The target is an RHS repeat domain-containing protein from Gammaproteobacteria.

Target sequence: DHSGRLIQRVDALGHSVEFGYDAYGRLLHLSNENHERYCFEWDALDRLLAQQDLDGSGRIYQYNPLDDVTAIHHIPAPNAEPELDGKDSAEPHTPLVHHFERDALGRLIRKRTDDGITEYAYDNADNLLAISFTDNQGDQQRLDYSYD

Starting minibinder: MMRISKNELEFEYKLKKHTLILIVKPSDDDPNLFRVIVRIIDKNGKESVGEVDFDAEHLRKVFKALPFVFGEDMIEQYGMKKAVKKFIREHER

Structure prediction before any mutation:
């Protein structure tokens, strides 16, 4: 017996989303009525270890000893069309790995990918002040945020 | 994209083959519960919707995952975690 309650809303075609979770209350899947699913795996420390997205693609998470995510390995769907049009080449470009770095306060300050480096700046109240992306050629794009 | 109001959090994820909208609000049926609404909208605009009510303890367990599982942008995930923690704290009994 679960204390949760599923309330379905239907359009003219009767579409619904179902939640599934384990006995510990951890999310195992989200399913549409076509039985396409997000699926989730958990480790013994209640950290998300892996997931499968609706298109069949996946992610595998790596953590440091403080339980911060330090890397995500992106696994392409087995039968998916190429979403990012990598030119056909002899070299496969999967999996893609995103690496994450944090400051001493645990805040995300840098993301590294094959396409470049993203950097994040914060004020003393942990408000995000800026996001900067530098591509592999050194070209930079910047977005600044203002707070009243 | 995240929308925050006094009584509702809404997160929108525009993914490759669909859009996912996650809404968290107090339950209309029980003031001690939270309602999570998931809407999945495919490329053709067809929508699937599910709702589940959780107490605060179970919502915290679900939300350990949710910022990771839907977002591809870690800064958006960070903001979601803060917003959800604050929302639970402000509405739990």
């Amino acid at each position: 017996d679960h204390s949760g309650r599923l309330i379905q809303r239907v359009d003219a075609l009767g579409h619904s989303v179902e939640f599934g979770y384990d006995a510990y209350g951890r999310l195992l899947h989200l399913s549409n009525e076509n039985h396409e699913r997000y699926c989730f795996e958990w480790d013994a420390l209640d950290r998300l270890l892996a997931q499968q997205d609706l298109d069949g693609s996946g992610r595998i998470y790596q953590y440091n000893p403080l339980d911060d995510v330090t890397a995500i390995h992106h696994i392409p769907a087995p039968n998916a069309e190429p979403e990012l049009d990598g030119k056909d080449s002899a070299e496969p470009h999967t999996p893609l790995v995103h690496h994450f770095e944090r400051d001493a306060l645990g805040r995300l300050i840098r993301k590294r990918t094959d396409d470049g480096i993203t950097e994040y700046a914060y004020d003393n109240a942990d408000n995000l002040l800026a996001i900067s992306f530098t591509d592999n050629q050194g070209d930079q794009q910047r977005l600044d945020y203002s707070y009243d | 994209m995240m929308r925050i109001s006094k009584n509702e959090l809404e997160f929108e994820y525009k993914l490759k083959k669909h859009t996912l909208i996650l809404i968290v609000k107090p339950s209309d049926d029980d003031p001690n519960l939270f309602r999570v609404i998931v809407r999945i909208i495919d490329k053709n605009g067809k929508e699937s919707v599910g709702e589940v009510d959780f107490d605060a303890e179970h919502l915290r367990k679900v939300f350990k995952a949710l910022p990771f599982v839907f977002g591809e942008d870690m800064i958006e995930q960070y903001g979601m975690k803060k917003a959800v923690k604050k929302f639970i704290r402000e509405h739990e009994r």

Every structure and outcome here is a computed prediction, not a laboratory measurement.

## Mutant 1

Problem: What does Ala65Gly do in the binder's first helix?

Solution: It is predicted to be tolerated. Alanine's methyl group rests against target Trp42, while glycine makes no steady contact. New interactions from binder Lys46 and Ser48 to target Glu33 may compensate. The starting design remains the current lead.

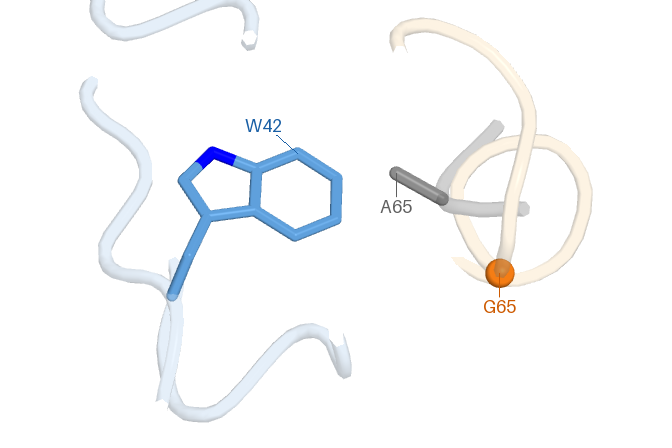
Ala65Gly beside target Trp42, with the old side chain gray, the new one orange and target residues blue. Only one of the repeated predictions is pictured each time, with dashes for its possible hydrogen bonds; some don't hold up in repeat predictions, and the text doesn't count them.

## Mutant 2

Problem: How does Glu47Thr/Ala65Gln/Phe70Asp/Glu72Lys fare?

Solution: It is predicted to weaken binding, and no reliable bound arrangement emerges. Binder Ala65 and Phe70 originally meet target Trp42, Leu30 and Tyr38. Polar replacements may suit this hydrophobic surface poorly, though no edit is isolated.

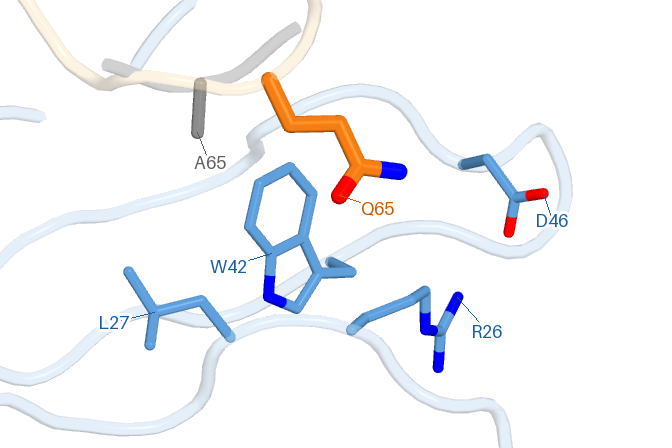
Ala65Gln with target Arg26, Leu27, Trp42 and Asp46.

## Mutant 3

Problem: What follows from His18Asp in a binder loop?

Solution: The edit is predicted to be damaging. Histidine hydrogen-bonds to target Tyr38 and lies against Leu54, whereas the mutant cannot be placed with certainty. A short, charged side chain probably replaces the ring poorly.

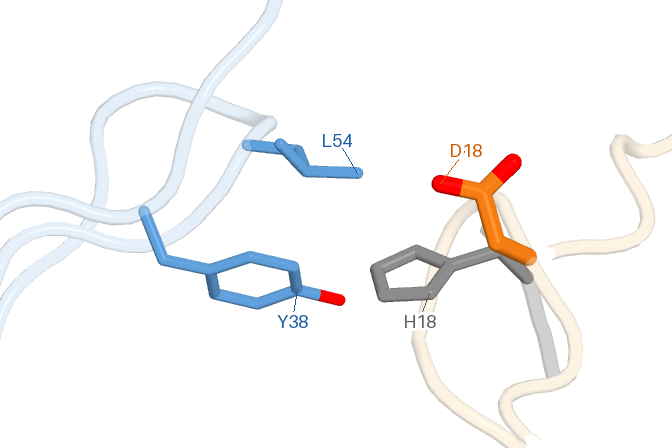
His18Asp with target Tyr38 and Leu54.

## Mutant 4

Problem: What does Tyr78Arg do in the binder's second helix?

Solution: It is predicted to strengthen binding, and the mutant becomes the current lead. Tyrosine has no steady partner, while arginine grazes target Gly106, Arg107 and Asp126, perhaps drawn by the aspartate. The gain may be partly indirect, since binder Ser48, Ala65 and Leu66 add contacts with target Glu33, Phe40 and Leu27, respectively.

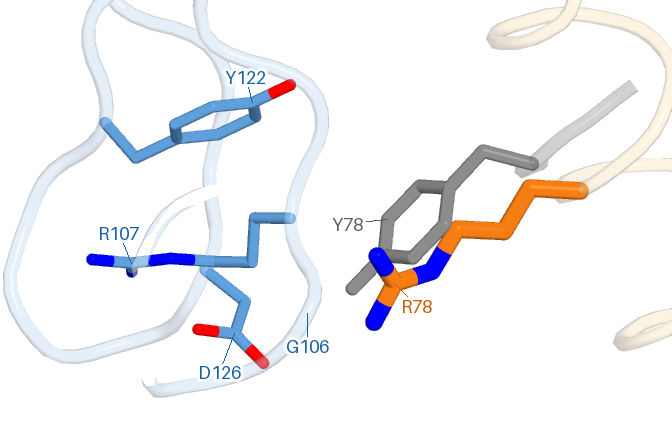
Tyr78Arg with target Gly106, Arg107, Tyr122 and Asp126.

## Mutant 5

Problem: How does Val38Ile/Lys61Gln/Lys64Phe/Ala65Ile compare with the current lead?

Solution: It is predicted to weaken binding greatly, leaving no dependable model of the complex. In the current lead, binder Lys61 and Lys64 hydrogen-bond to the target backbone at Tyr24 and Asp46, and Ala65 nestles among target Leu27, Phe40 and Trp42. Lost bonds and crowding are both plausible causes.

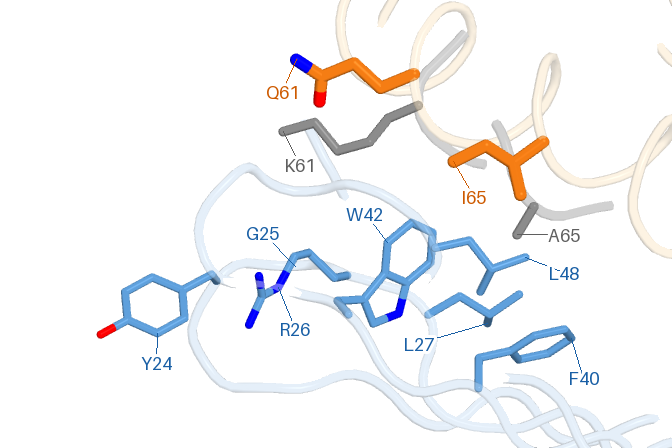
Ala65Ile and Lys61Gln with target Tyr24, Gly25, Leu27, Phe40 and Trp42.

## Mutant 6

Problem: What is the effect of Glu51Met in the binder's fifth strand?

Solution: The change is predicted to be damaging. Glutamate only brushes target Phe19, while methionine contacts target Arg9 and forms a backbone hydrogen bond with it. However, binder Lys61 loses its bond to target Tyr24, and binder Met74 leaves target Val69 and Ile72. These distant losses may outweigh the local gain.

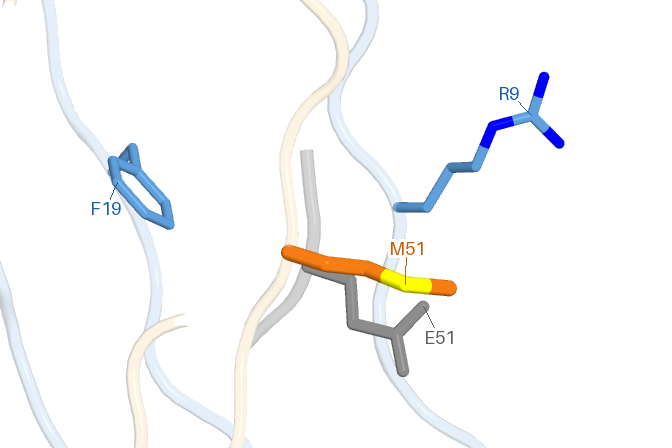
Glu51Met with target Arg9 and Phe19.

## Mutant 7

Problem: What does Ser48Asp do in the same strand?

Solution: It is predicted to weaken binding. Serine touches target His15 and hydrogen-bonds to Glu33. Aspartate instead meets target Asn32 and brings a negative charge near Glu33, which is probably unfavorable in this arrangement.

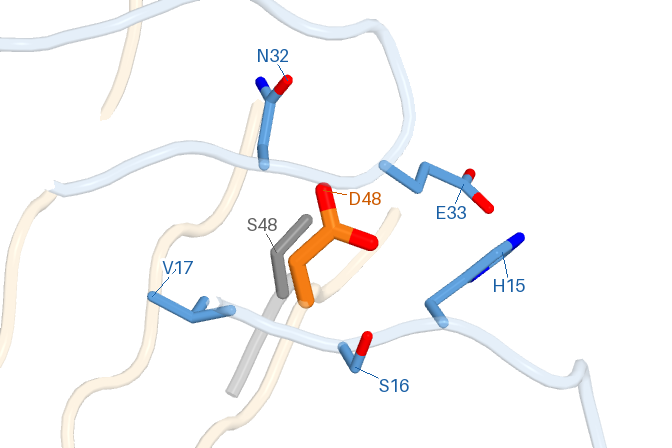
Ser48Asp with target His15, Asn32 and Glu33.

## Mutant 8

Problem: How does Ile40Met fare in the binder's fourth strand?

Solution: It is predicted to be tolerated, and the current lead stays. Methionine keeps isoleucine's contact with target Val17 and also reaches Tyr38 and Leu54. Binder Arg78 now lies near the like-charged target Arg102, which may offset that gain.

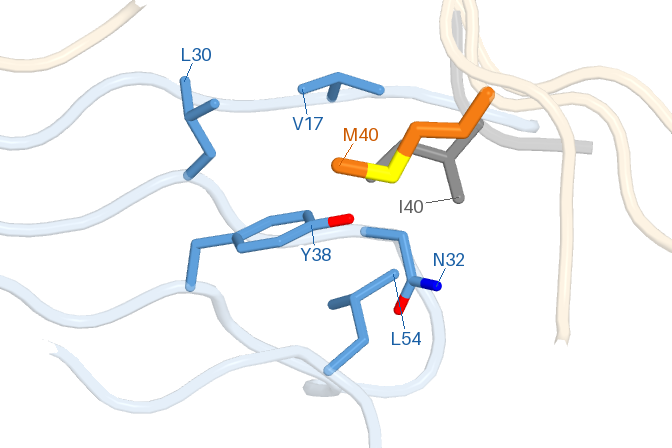
Ile40Met with target Val17, Tyr38 and Leu54.

## Mutant 9

Problem: What follows from Val38Phe/Lys46Gln/Phe68Tyr/Val69Ile?

Solution: The combination is predicted to be severely damaging, with no trustworthy placement on the target. It removes binder Lys46's salt bridge to target Glu33. It also enlarges three side chains that meet target Phe19, Tyr61 and Phe40, among others, and may overfill those spaces.

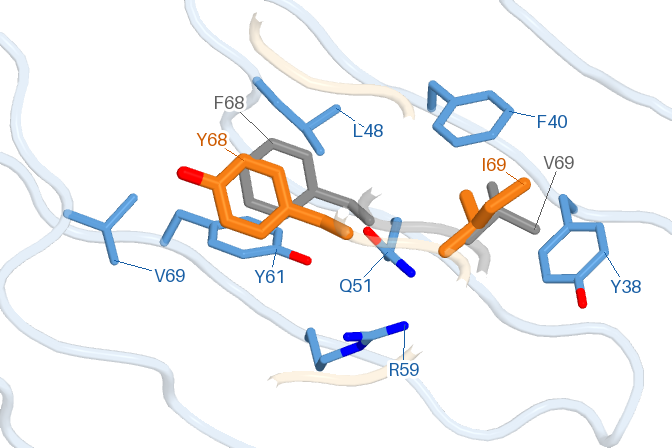
Phe68Tyr and Val69Ile with target Tyr38, Phe40, Leu48, Tyr61 and Val69.

## Mutant 10

Problem: What does Ser48Asp/Arg60Lys/Met74Ile/Gly79Lys do?

Solution: It is predicted to weaken binding. Binder Asp48 again sits near target Glu33. Binder Ile74 keeps target Leu108 and gains Tyr120, but gives up Val69, Ile72 and Phe100, suggesting a poorer fit. Binder positions 60 and 79 have no steady partners before or after.

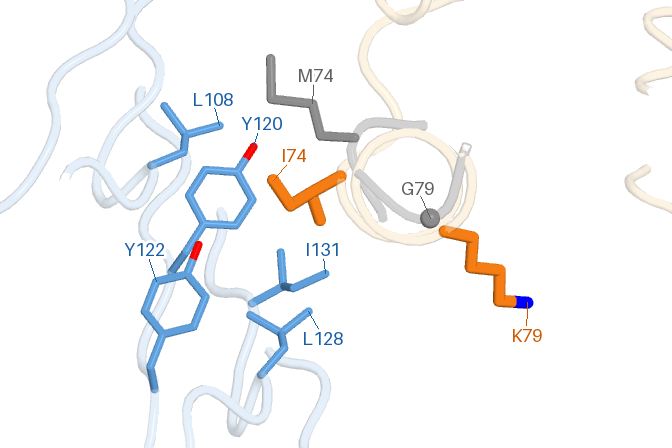
Met74Ile and Gly79Lys with target Leu108, Tyr120 and Tyr122, the old binder overlaid on the new pose.

## Mutant 11

Problem: How does Lys61His fare in the binder's first helix?

Solution: This edit is predicted to be damaging. Lysine hydrogen-bonds to the backbone of target Tyr24 and lies along Gly25, while histidine keeps neither contact. Reaching this target loop seems to take a long, flexible donor.

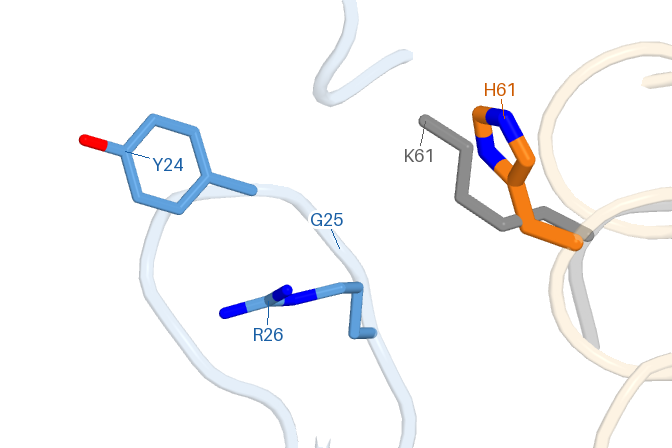
Lys61His with target Tyr24, Gly25 and Arg26.

## Mutant 12

Problem: What is the effect of Leu20Ile/Lys46Glu/Ser48Gln/Val49Ile?

Solution: Together these edits are predicted to weaken binding. Binder positions 20 and 49 keep their contacts. Reversing the charge at 46 removes the salt bridge to target Glu33, and binder Gln48 bonds to target Asn32 instead of Glu33. Losing both links may explain the decline.

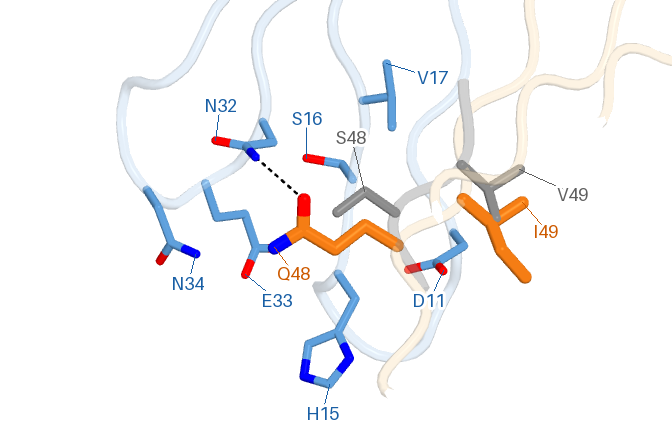
Ser48Gln and Val49Ile with target His15, Val17, Asn32 and Glu33.

## Mutant 13

Problem: How does Lys46Met/Glu47Asp/Val52Ala/Lys64Trp compare?

Solution: The set is predicted to be damaging. Binder Ala52 still touches target Phe19, and position 47 stays peripheral. Binder Met46 cannot form a salt bridge, and Trp64 abandons target Trp42 and Asp46. Binder Lys61 also loses its hydrogen bond, so several losses may contribute.

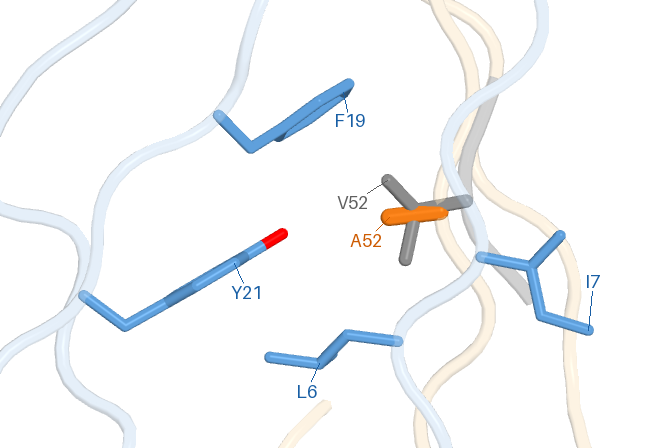
Val52Ala with target Leu6, Ile7, Phe19 and Tyr21.

## Mutant 14

Problem: What follows from Leu15Ile/Lys64Asp/Glu72Lys/Met74Tyr?

Solution: It is predicted to weaken binding sharply. Binder Ile15 sits closer to target Tyr38, but Asp64 loses the bond to target Asp46 and Lys72 loses the one to target His74. Binder Tyr74 bonds to target Arg102 while leaving Val69, Ile72 and Phe100, possibly a poor trade for hydrophobic contact.

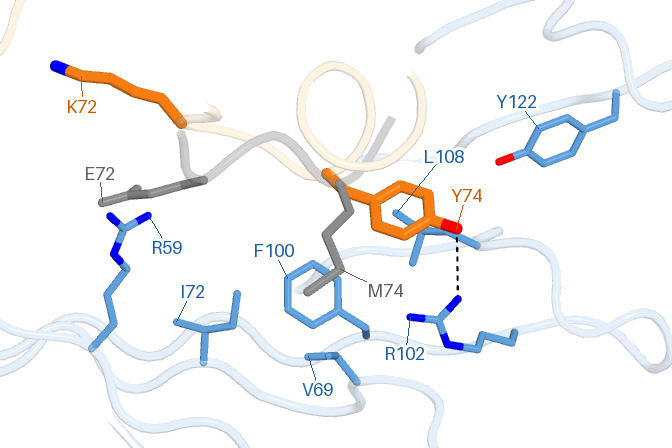
Met74Tyr and Glu72Lys with target Val69, Ile72, Phe100, Arg102 and Leu108.

## Mutant 15

Problem: What does Tyr13Arg/Ser48Asp/His58Gln/Met74Leu do?

Solution: It is predicted to strengthen binding greatly and becomes the current lead. Binder Gln58 adds a hydrogen bond to the backbone of target Gly25, and Leu74 retains target Val69 and Phe100. Binder Asp48, unfavorable alone, now meets target His15, Ser16 and Asn32 without the close approach to Glu33. The gain comes despite binder Arg13 lying near target Arg59, and no single edit can be credited.

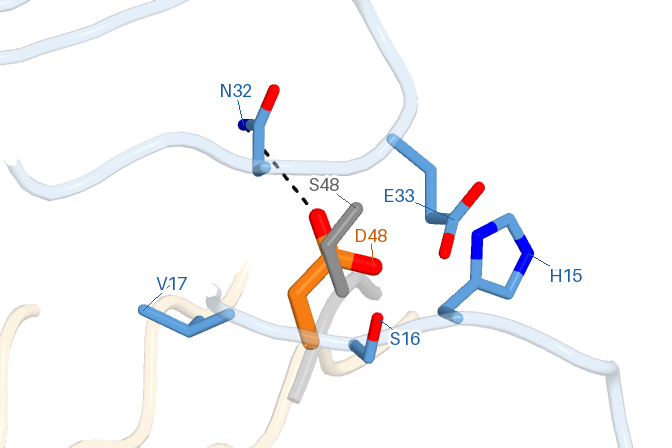
Ser48Asp with target His15, Ser16, Asn32 and Glu33.

## Mutant 16

Problem: How does Arg35Glu fare in the binder's fourth strand?

Solution: The charge reversal is predicted to be tolerated, and the current lead stays. Neither side chain makes steady contact with the target, which probably explains the lack of effect.

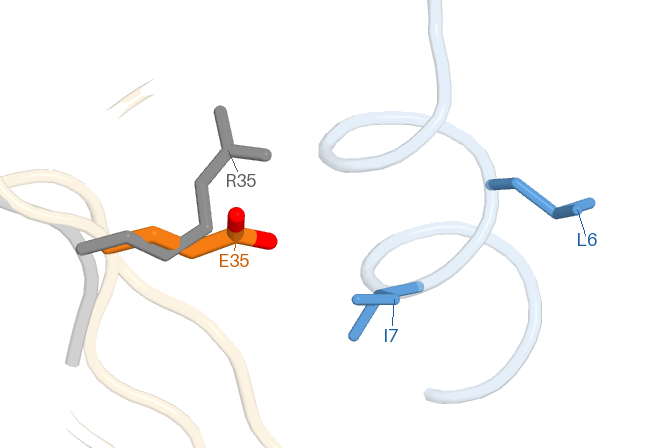
Arg35Glu with target Leu6 and Ile7.

## Mutant 17

Problem: What is the effect of Val52Tyr/Val62Met/Phe68Leu/Val69Asp?

Solution: These edits are predicted to be highly damaging. Binder Tyr52 gains contacts around target Phe19, but Leu68 loses target Leu48, Tyr61 and Val69. Binder Asp69 leaves target Phe40 and pairs with Arg59, close to the like-charged Asp53. The binder shifts and its positions 58, 61 and 64 lose contacts, suggesting that the first helix is unseated.

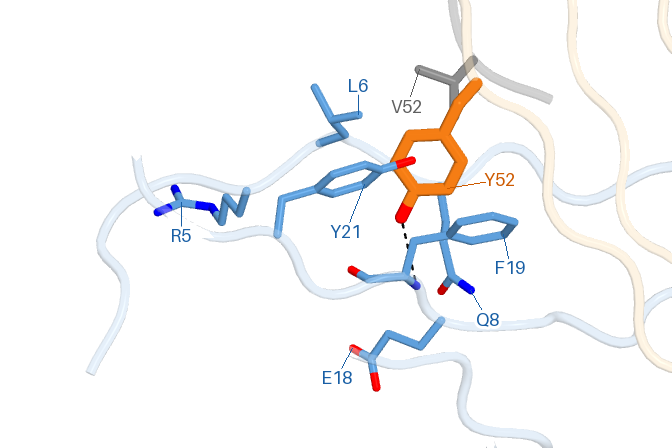
Val52Tyr with target Leu6, Gln8, Phe19 and Tyr21.

## The best design

Mutant 15 is the best overall, carrying Tyr13Arg/Ser48Asp/His58Gln/Met74Leu/Tyr78Arg. It is predicted to bind far better than the starting design.

Final sequence: MMRISKNELEFERKLKKHTLILIVKPSDDDPNLFRVIVRIIDKNGKEDVGEVDFDAEQLRKVFKALPFVFGEDLIEQRGMKKAVKKFIREHER

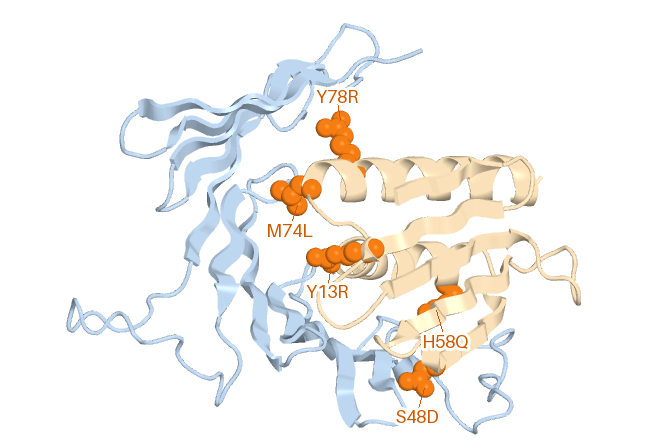
The final complex, with the target pale blue, the binder pale orange and side chains that differ from the start as orange spheres.

The predictions favor a first helix that fits the target's hydrophobic surface closely. It uses a small residue at binder position 65 against target Leu27, Phe40 and Trp42, phenylalanine at 68 against target Leu48, Tyr61 and Val69, and valine at 69 against target Tyr38 and Phe40. Binder Gln58 and Lys61 supply hydrogen bonds to the target backbone at Gly25 and Tyr24, while Lys64 rests on target Trp42.

On either side, the models favor hydrophobic residues at binder positions 38, 40 and 52 over target Val17 and Phe19, backbone pairing of binder Val49 with target Val17, and histidine at 18 beside target Leu54. The second helix does best with leucine at 74 near target Phe100 and arginine at 78, which bonds to the backbone of target Gly106 in the final design.

The predictions disfavor aspartate at binder position 18, histidine at 61 and methionine at 51, while aspartate at 48 depends on its context. They also argue against adding bulk or charge at 65, 68 and 69, although that evidence comes only from combined edits.